Biochemist: The target is the 5'-deoxynucleotidase HDDC2 from Pterygota: MAAGNCANLLEFLQLVGKLKNIKRTGWVLCHVEDPERIAGHMYRMGIMTFLLDDDKSFDKVRCLKLALVHDLAECIVGDITPCCGVAPEEKHRREDNAMQELAQLAGSCGTELYCLYKEYEEQKTPEAKLVKELDRFDMILQAFEYETVESRPHGLQEFFDSTAGKFSHPLITSLVAELNKQRSEFEKEYSVPK

The starting minibinder is: GASKEEMRRALVRYHDMDDDEKEELTLEEIQEYIDIMRQAREVALAEGDDSETARDYLRAVQDLEADAIARYRQKRAREEAQQ

The predicted pose of the binder on its target:
């Protein structure tokens, strides 16, 4: 086994490991005190795939892989400052280039990582579309958690507004309904005089 | 100028749009986002907070502003080429 292959694998792991420290921009924009890191978001999305029914219309393992891969490029694009005023097409090319670099470092499994990235970006397969719903749901769940921890009922309503009507999977719509119910109860409890 | 709540909502809305949604914006709509992003950057700088949280926020707003300016320039060039 070539030592250079292991050096590349180690570099790959070190780059991916940066996701444990990169804050999600949405929470930063809302002045959340301790914003979640990208890796935590991807981890909980992966866990959520275990909750999906074993429905032959999609592959749960594929969904898990998509959840863990969809934001990998952020370890390069989000950590390295791009040029200001970059056109949208060039921004996509830089994300694609980052994934190609990661794929090269990952060796024999690199093609799979790149293909999963492209599958998610294209949003054409049932699995990619479902993982997008998981991404949205994790976001509003995290928003509610921040509302409760920081005692700001409805303080992050814009995330709920931006995802309204974008859930179709039966389990996820049920989870959204339960989340909204708990959110309403939190608001009532917060407003009660002592 | 926009209130702090209006600025926050606009920043989050723009950040959450995908490329197709951003491509649907008119030049006027993109300019409105740019104006809000500039106001948000100016307010953050005027507060003078040098904490890590403040620097992270400033960087995030600057990134949104750069994206919106690039889209504005690209869209304007395409519309002018069609005339």
């Amino acid at each position: 086994m070539a030592a250079g292959n292991c050096a590349n694998l180690l570099e790959f792991l070190q780059l991916v490991g940066k996701l444990k420290n990169i804050k999600r921009t949405g929470w930063v924009l809302c002045h959340v005190e301790d914003p979640e890191r990208i890796a935590g978001h991807m981890y909980r999305m992966g866990i959520m795939t275990f909750l999906l029914d074993d429905d032959k219309s999609f592959d749960k393992v594929r969904c898990l892989k998509l959840a863990l891969v969809h934001d990998l490029a952020e370890c390069i694009v989000g950590d390295i400052t791009p040029c200001c005023g970059v056109a949208p097409e060039e921004k996509h090319r830089r994300e694609d280039n980052a994934m190609q670099e990661l794929a090269q470092l990952a060796g024999s499994c690199g093609t799979e990582l790149y293909c999963l990235y492209k599958e998610y970006e294209e949003q054409k397969t049932p699995e990619a579309k479902l993982v997008k719903e998981l991404d949205r749901f994790d976001m509003i769940l995290q928003a509610f958690e921040y509302e409760t921890v920081e005692s700001r009922p409805h303080g992050l309503q814009e995330f709920f507004d931006s995802t309204a009507g974008k859930f179709s999977h039966p389990l996820i719509t049920s989870l959204v309904a339960e989340l909204n119910k708990q959110r309403s109860e939190f608001e009532k409890e917060y407003s009660v005089p002592k | 100028g926009a209130s702090k709540e209006e600025m926050r909502r606009a920043l989050v809305r723009y950040h959450d749009m995908d490329d197709d949604e951003k491509e649907e914006l008119t030049l006027e709509e993109i300019q409105e986002y740019i104006d809000i992003m500039r106001q948000a950057r100016e307010v953050a700088l005027a507060e003078g907070d040098d904490s890590e949280t403040a620097r992270d926020y400033l960087r995030a707003v600057q990134d949104l502003e750069a994206d919106a300016i690039a889209r504005y320039r690209q869209k304007r060039a395409r519309e002018e080429a069609q005339q």

Structural biologist: The structures, and each verdict on whether a mutation helps, harms or maintains binding, are computed rather than measured.

Biochemist: Take Arg8Glu + Val12Phe, in binder helix 1.

Structural biologist: Arg8 touches target Cys30, Gly155 and Glu158 but lies near positive Arg152; Val12 rests against target Glu158 and Phe159. The pair is computed to be favorable and becomes the template for further mutations. Glu8 hydrogen-bonds to target His31 and pairs with Arg152, while Phe12 also reaches target Met139. Turning repulsion into attraction probably helps, though neither mutation is isolated.

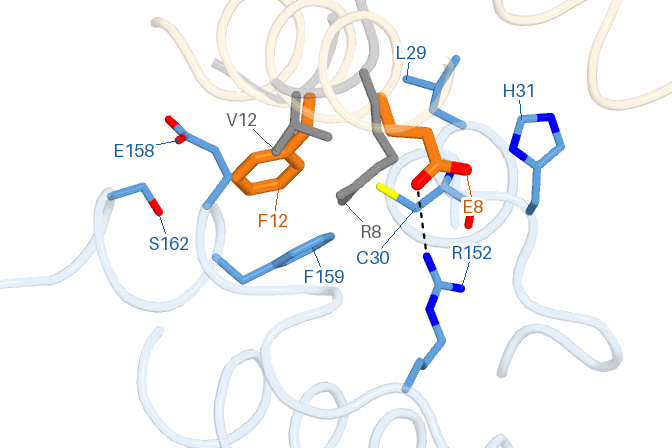
Arg8Glu + Val12Phe near target Arg152 and Phe159, with old side chains gray, new ones orange and target residues blue. Here and below, any dashes link polar atoms that lie close in one sampled model; the description keeps to bonds found in a majority of the models.

Biochemist: What about Asp18Glu + Asp63Asn?

Structural biologist: Loop residue Asp18 has no stable partner, and Asp63, in helix 4, grazes target Pro82. The variant is computed to be neutral, so the template stays. Glu18 forms a salt bridge with target Lys132 and Asn63 settles against target Pro82, without evident benefit.

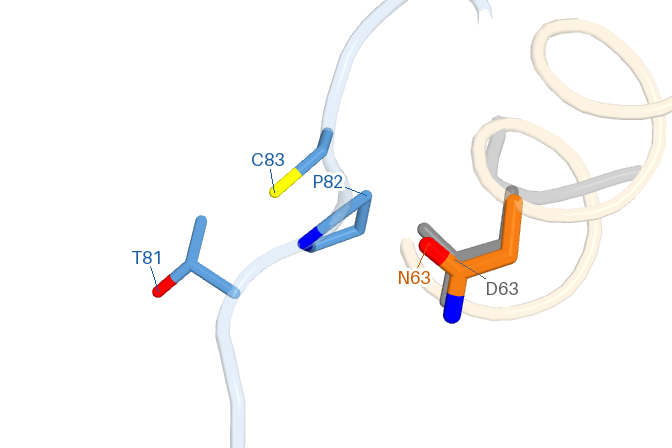
Asp63Asn beside target Pro82.

Biochemist: And Phe12Val + Tyr57Trp + Asp63Asn?

Structural biologist: Phe12 contacts target Met139, Glu158 and Phe159; Tyr57, in helix 4, covers target Val28, Leu29 and His31; Asp63 skims target Pro82. This is computed to be favorable and becomes the template. Val12 gives up Met139, Asn63 meets Pro82, and Glu8 loses its salt bridge. Trp57 keeps the aromatic packing and adds hydrogen bonds to target His31 and the Leu29 backbone, a plausible source of the gain.

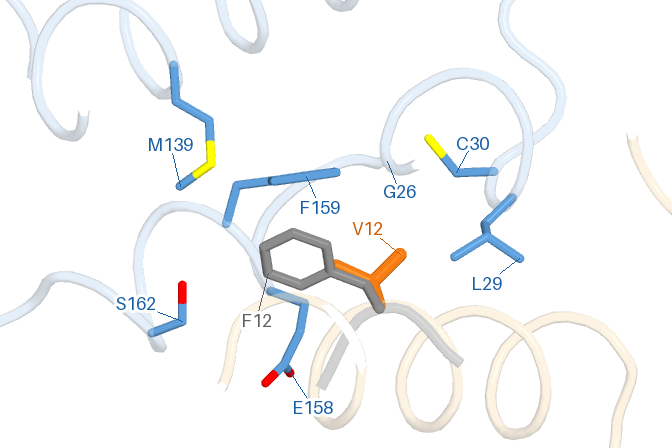
Phe12Val near target Met139, Glu158 and Phe159.

Biochemist: How does Arg59Ile + Ala70Val fare?

Structural biologist: These helix 4 residues touch target Pro82 and Val86, respectively. The computed effect is neutral, leaving the template unchanged. Ile59 retains Pro82 and Val70 adds target Gly85 and Ala87, so extra packing along this loop seems to offer little.

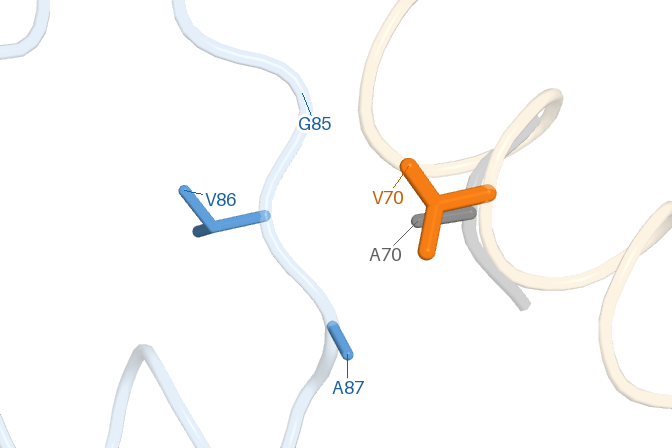
Ala70Val beside target Gly85, Val86 and Ala87.

Biochemist: Consider Arg13Lys + Glu21Lys + Ala60Met.

Structural biologist: Arg13 pairs with target Glu158, Glu21 in helix 2 pairs with target Lys166, and Ala60 sits against target Leu29. The combination is computed to be strongly unfavorable. Both salt bridges disappear, and Met60 contacts target Thr25 and Val28 instead of Leu29. Charge reversal near a lysine and added bulk could both contribute.

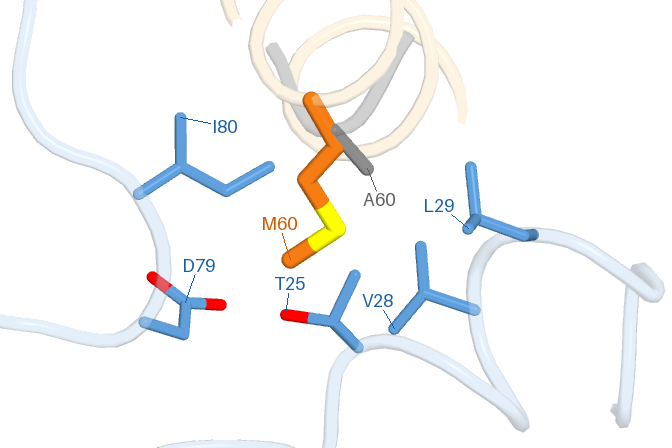
Ala60Met near target Thr25, Val28 and Leu29.

Biochemist: What happens with Glu8Arg + Lys22His + Trp57Tyr?

Structural biologist: Glu8 and Trp57 both hydrogen-bond to target His31, and Trp57 also to the Leu29 backbone; Lys22 has no lasting contact. The result is computed to be unfavorable. Tyr57 loses both hydrogen bonds, and His22 stays unengaged. Arg8 returns beside target Arg152 and pairs with target Glu158, which binder Arg13 releases. Repulsion and lost bonds are the likely costs.

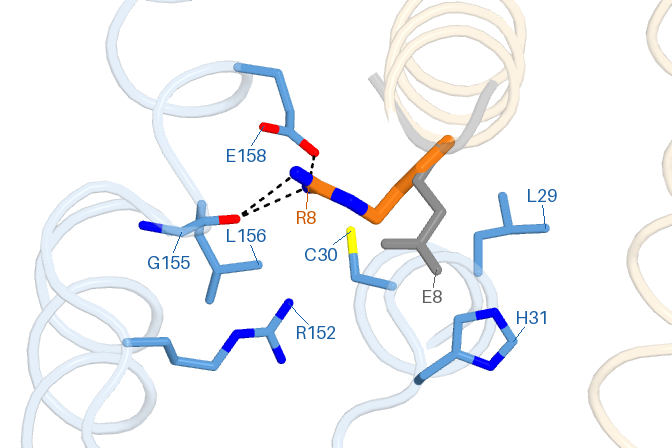
Glu8Arg near target Arg152 and Glu158.

Biochemist: And Arg9Gly + Arg13His?

Structural biologist: Arg9 brushes target Glu158, while Arg13 forms a salt bridge with it. This pair is computed to be unfavorable. His13 loses the bridge and only skims target Ser162; flexible Gly9 may also destabilize helix 1.

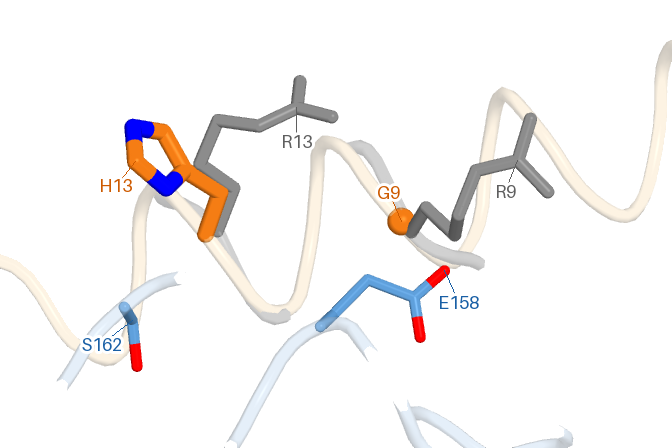
Arg9Gly + Arg13His near target Glu158 and Ser162.

Biochemist: What does Lys4Gly + Leu64Arg do?

Structural biologist: Lys4 scarcely reaches target His31, whereas Leu64, in helix 4, lies against target Leu29. The variant is computed to be strongly unfavorable. No reliable binding arrangement emerges, so new contacts are unknown, but placing a charge against hydrophobic Leu29 is a plausible problem.

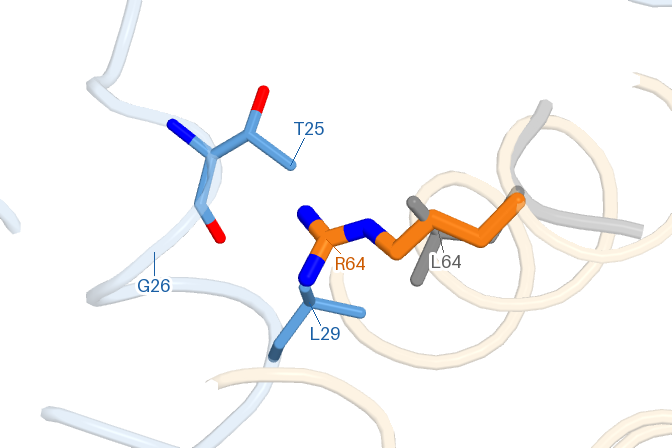
Leu64Arg, overlaid on the template's pose, near target Thr25, Gly26 and Leu29.

Biochemist: How about His15Thr + Trp57Ser?

Structural biologist: His15 contacts target Thr25 and Leu29; Trp57 spans target Val28, Leu29 and His31. Together the mutations are computed to be very unfavorable. Both smaller residues lose Leu29 while keeping their other partners, suggesting that covering this leucine matters.

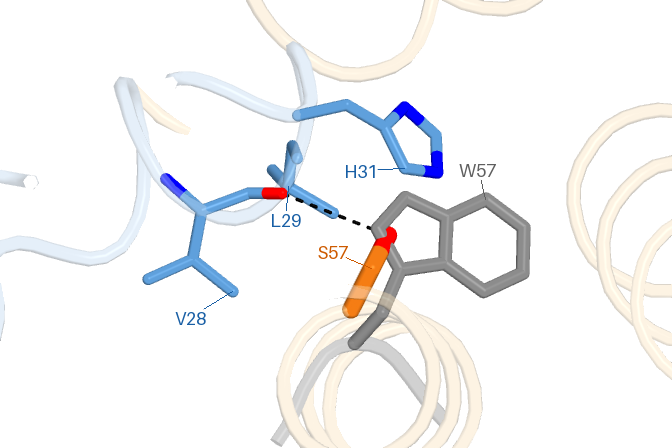
Trp57Ser beside target Val28, Leu29 and His31.

Biochemist: Take Glu8Tyr + Ala60Leu + Leu64Ala.

Structural biologist: Glu8 bonds to target His31, and Ala60 and Leu64 both touch target Leu29. This is computed to be strongly unfavorable, and the binder cannot be placed with confidence. Exchanging the small and large side chains may spoil the fit around Leu29, though Tyr8 could also contribute.

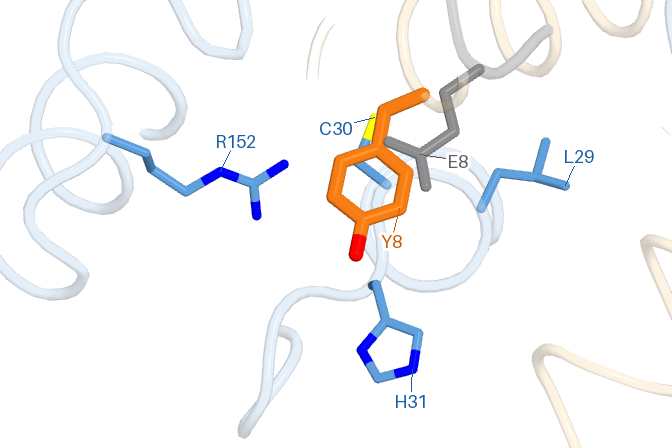
Glu8Tyr near target His31 and Arg152.

Biochemist: And Glu8Arg + Arg13Leu + Arg71Asn?

Structural biologist: The old residues engage target His31, Glu158 and Pro88, respectively. The change is computed to be unfavorable. Arg8 takes over the Glu158 salt bridge but again approaches target Arg152, while Leu13 and Asn71 make only glancing contacts. Repulsion and thinner packing probably combine.

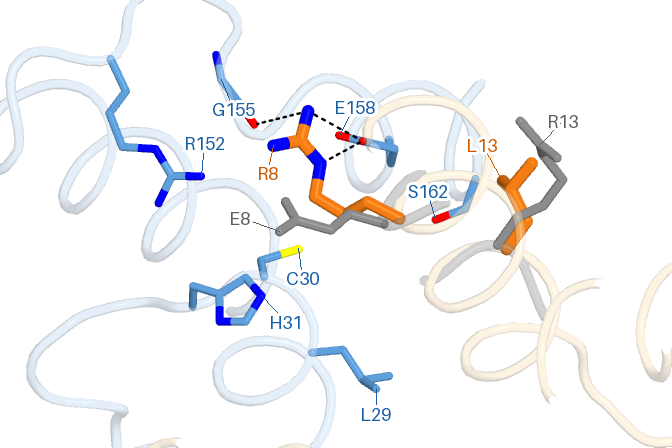
Glu8Arg + Arg13Leu near target Arg152, Glu158 and Ser162.

Biochemist: What comes of Arg9Asn + Glu21Tyr?

Structural biologist: Arg9 lightly touches target Glu158, and Glu21 pairs with target Lys166. The computed outcome is unfavorable. Asn9 changes little, but Tyr21 finds no partner and binder Asp16 loses target Ser162. As with Glu21Lys, removing the acid facing Lys166 may be costly.

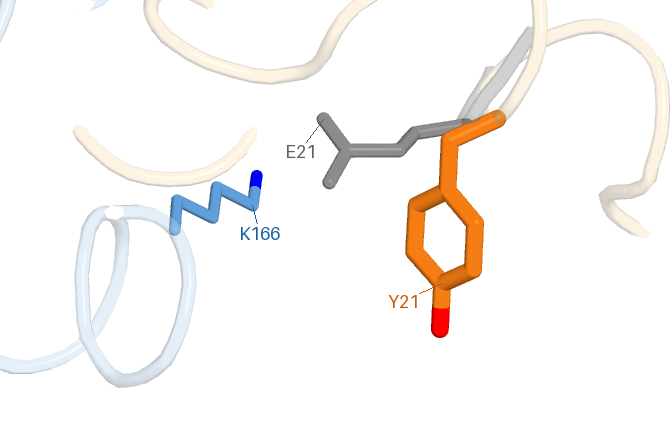
Glu21Tyr near target Lys166.

Biochemist: Consider Glu8Asn + Asp19Ser + Arg59Tyr.

Structural biologist: Glu8 and helix 2's Asp19 hydrogen-bond to target His31 and His92, respectively; Arg59 leans on target Pro82. This variant is computed to be very unfavorable. Both histidine bonds vanish, which seems to outweigh a new bond from Tyr59 to the backbone of target Ile80.

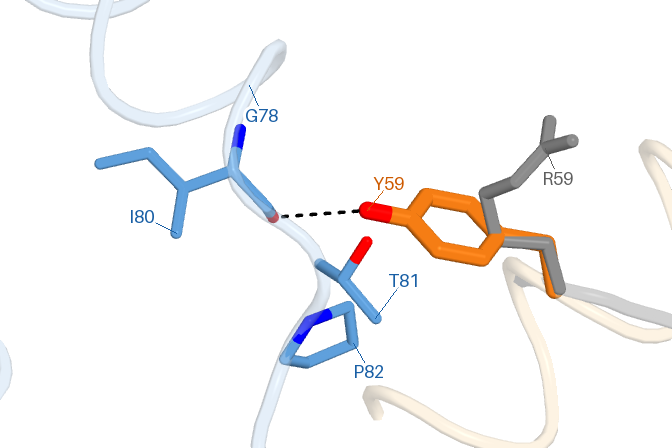
Arg59Tyr beside target Ile80 and Pro82.

Biochemist: What about Val12Leu + Asp19Leu + Trp57Leu?

Structural biologist: Val12 touches target Glu158 and Phe159, Asp19 bonds to target His92, and Trp57 bonds to target Leu29 and His31. The set is computed to be strongly unfavorable. Leucine side chains cannot supply those hydrogen bonds, and the binder shifts, with Leu12 also reaching target Gly26, Leu29 and Cys30. The added packing apparently cannot compensate.

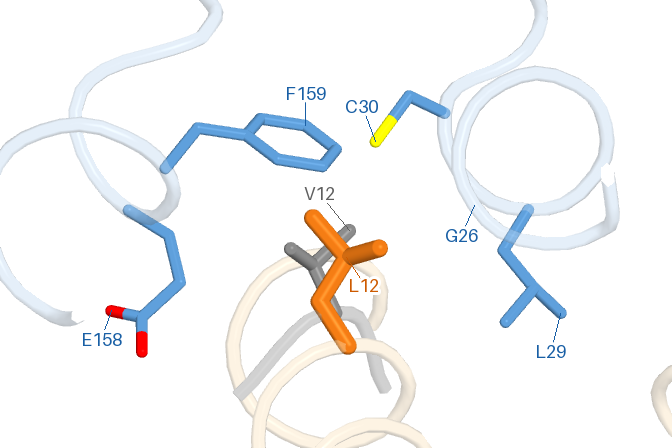
Val12Leu near target Gly26, Leu29, Cys30 and Phe159.

Biochemist: And Glu8Asp + Arg9Ser + Leu11Glu?

Structural biologist: Glu8 engages target His31, Arg9 grazes target Glu158, and Leu11 rests on target Leu29. These mutations are computed to be strongly unfavorable, with no dependable arrangement to inspect. As with Leu64Arg, a charge beside Leu29 is a reasonable suspect.

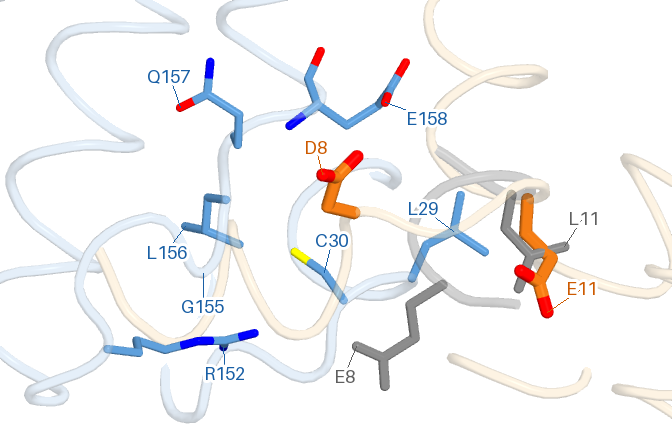
Glu8Asp + Leu11Glu, overlaid on the template's pose, near target Leu29, Cys30 and Arg152.

Biochemist: How does Asp16Gln + Asp18Glu fare?

Structural biologist: Asp16 contacts target Met139 and Phe159 and hydrogen-bonds to Ser162; Asp18 just reaches target Arg136. The pair is computed to be favorable and becomes the template. Gln16 keeps those contacts, the longer Glu18 pairs with target Arg136 and Lys166, and Glu8 regains target Arg152. Asp18Glu appears earlier in a neutral variant, so the gain may depend on also removing a charge beside hydrophobic residues.

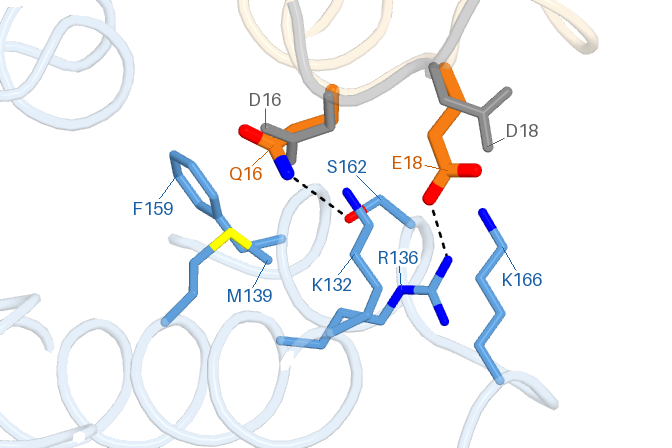
Asp16Gln + Asp18Glu near target Arg136, Met139, Ser162 and Lys166.

Biochemist: What does Gln16Leu + Gln62Met do?

Structural biologist: Gln16 touches target Met139, Phe159 and Ser162; Gln62 has no regular partner. The effect is computed to be neutral, and the template stays. Leu16 keeps the packing without the Ser162 hydrogen bond, and Met62 reaches target Pro82. That bond may be dispensable.

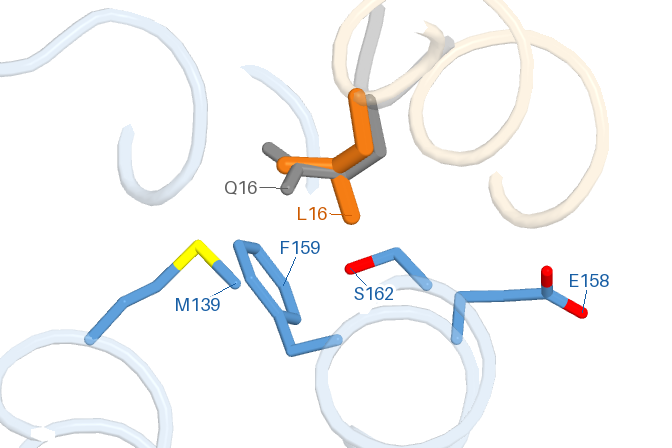
Gln16Leu near target Met139, Phe159 and Ser162.

Biochemist: And Tyr14Trp + Gln16Leu + Lys75Gln?

Structural biologist: Only Gln16 consistently touches the target, at that same patch. Predicted binding is essentially unchanged, so the template stands. Trp14 and Gln75 remain unengaged, and Leu16 again preserves the packing, which seems sufficient there.

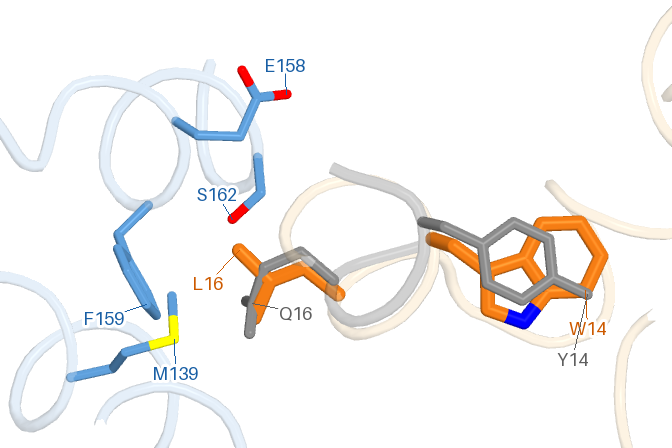
Tyr14Trp + Gln16Leu with target Met139, Phe159 and Ser162.

Biochemist: Which design is best overall?

Structural biologist: The one carrying Arg8Glu + Asp16Gln + Asp18Glu + Tyr57Trp + Asp63Asn is computed to be far more favorable than the start, with a confidently predicted interface: GASKEEMERALVRYHQMEDDEKEELTLEEIQEYIDIMRQAREVALAEGDDSETARDWLRAVQNLEADAIARYRQKRAREEAQQ

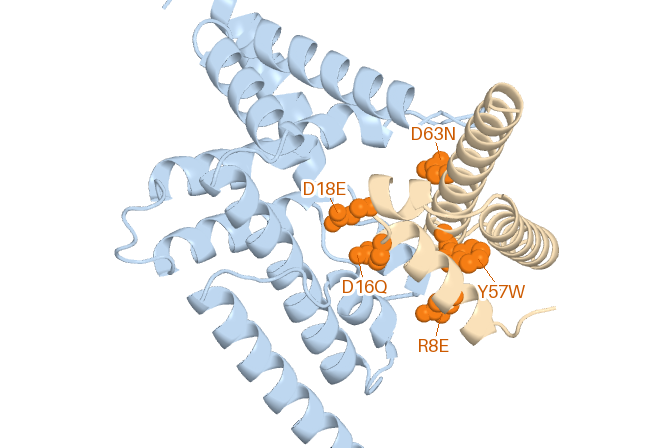
The final complex, with the target pale blue, the binder pale orange and side chains differing from the start as orange spheres.

Biochemist: What does this target want from a binder?

Structural biologist: The mutations come in groups, so individual roles are inferred. The predictions favor surrounding target Leu29 with binder Leu11, His15, Trp57, a small Ala60 and Leu64. Around that core they favor complementary charges: Glu8 for target Arg152, Arg13 for target Glu158, Glu18 for target Arg136 and Lys166, and Glu21 for that same lysine. They also favor keeping Asp19 by target His92, a compact Val12, and uncharged glutamine or leucine at binder position 16. They argue against charges or lost packing beside target Leu29, arginine at binder position 8, and trading away salt bridges or the histidine hydrogen bonds for extra bulk.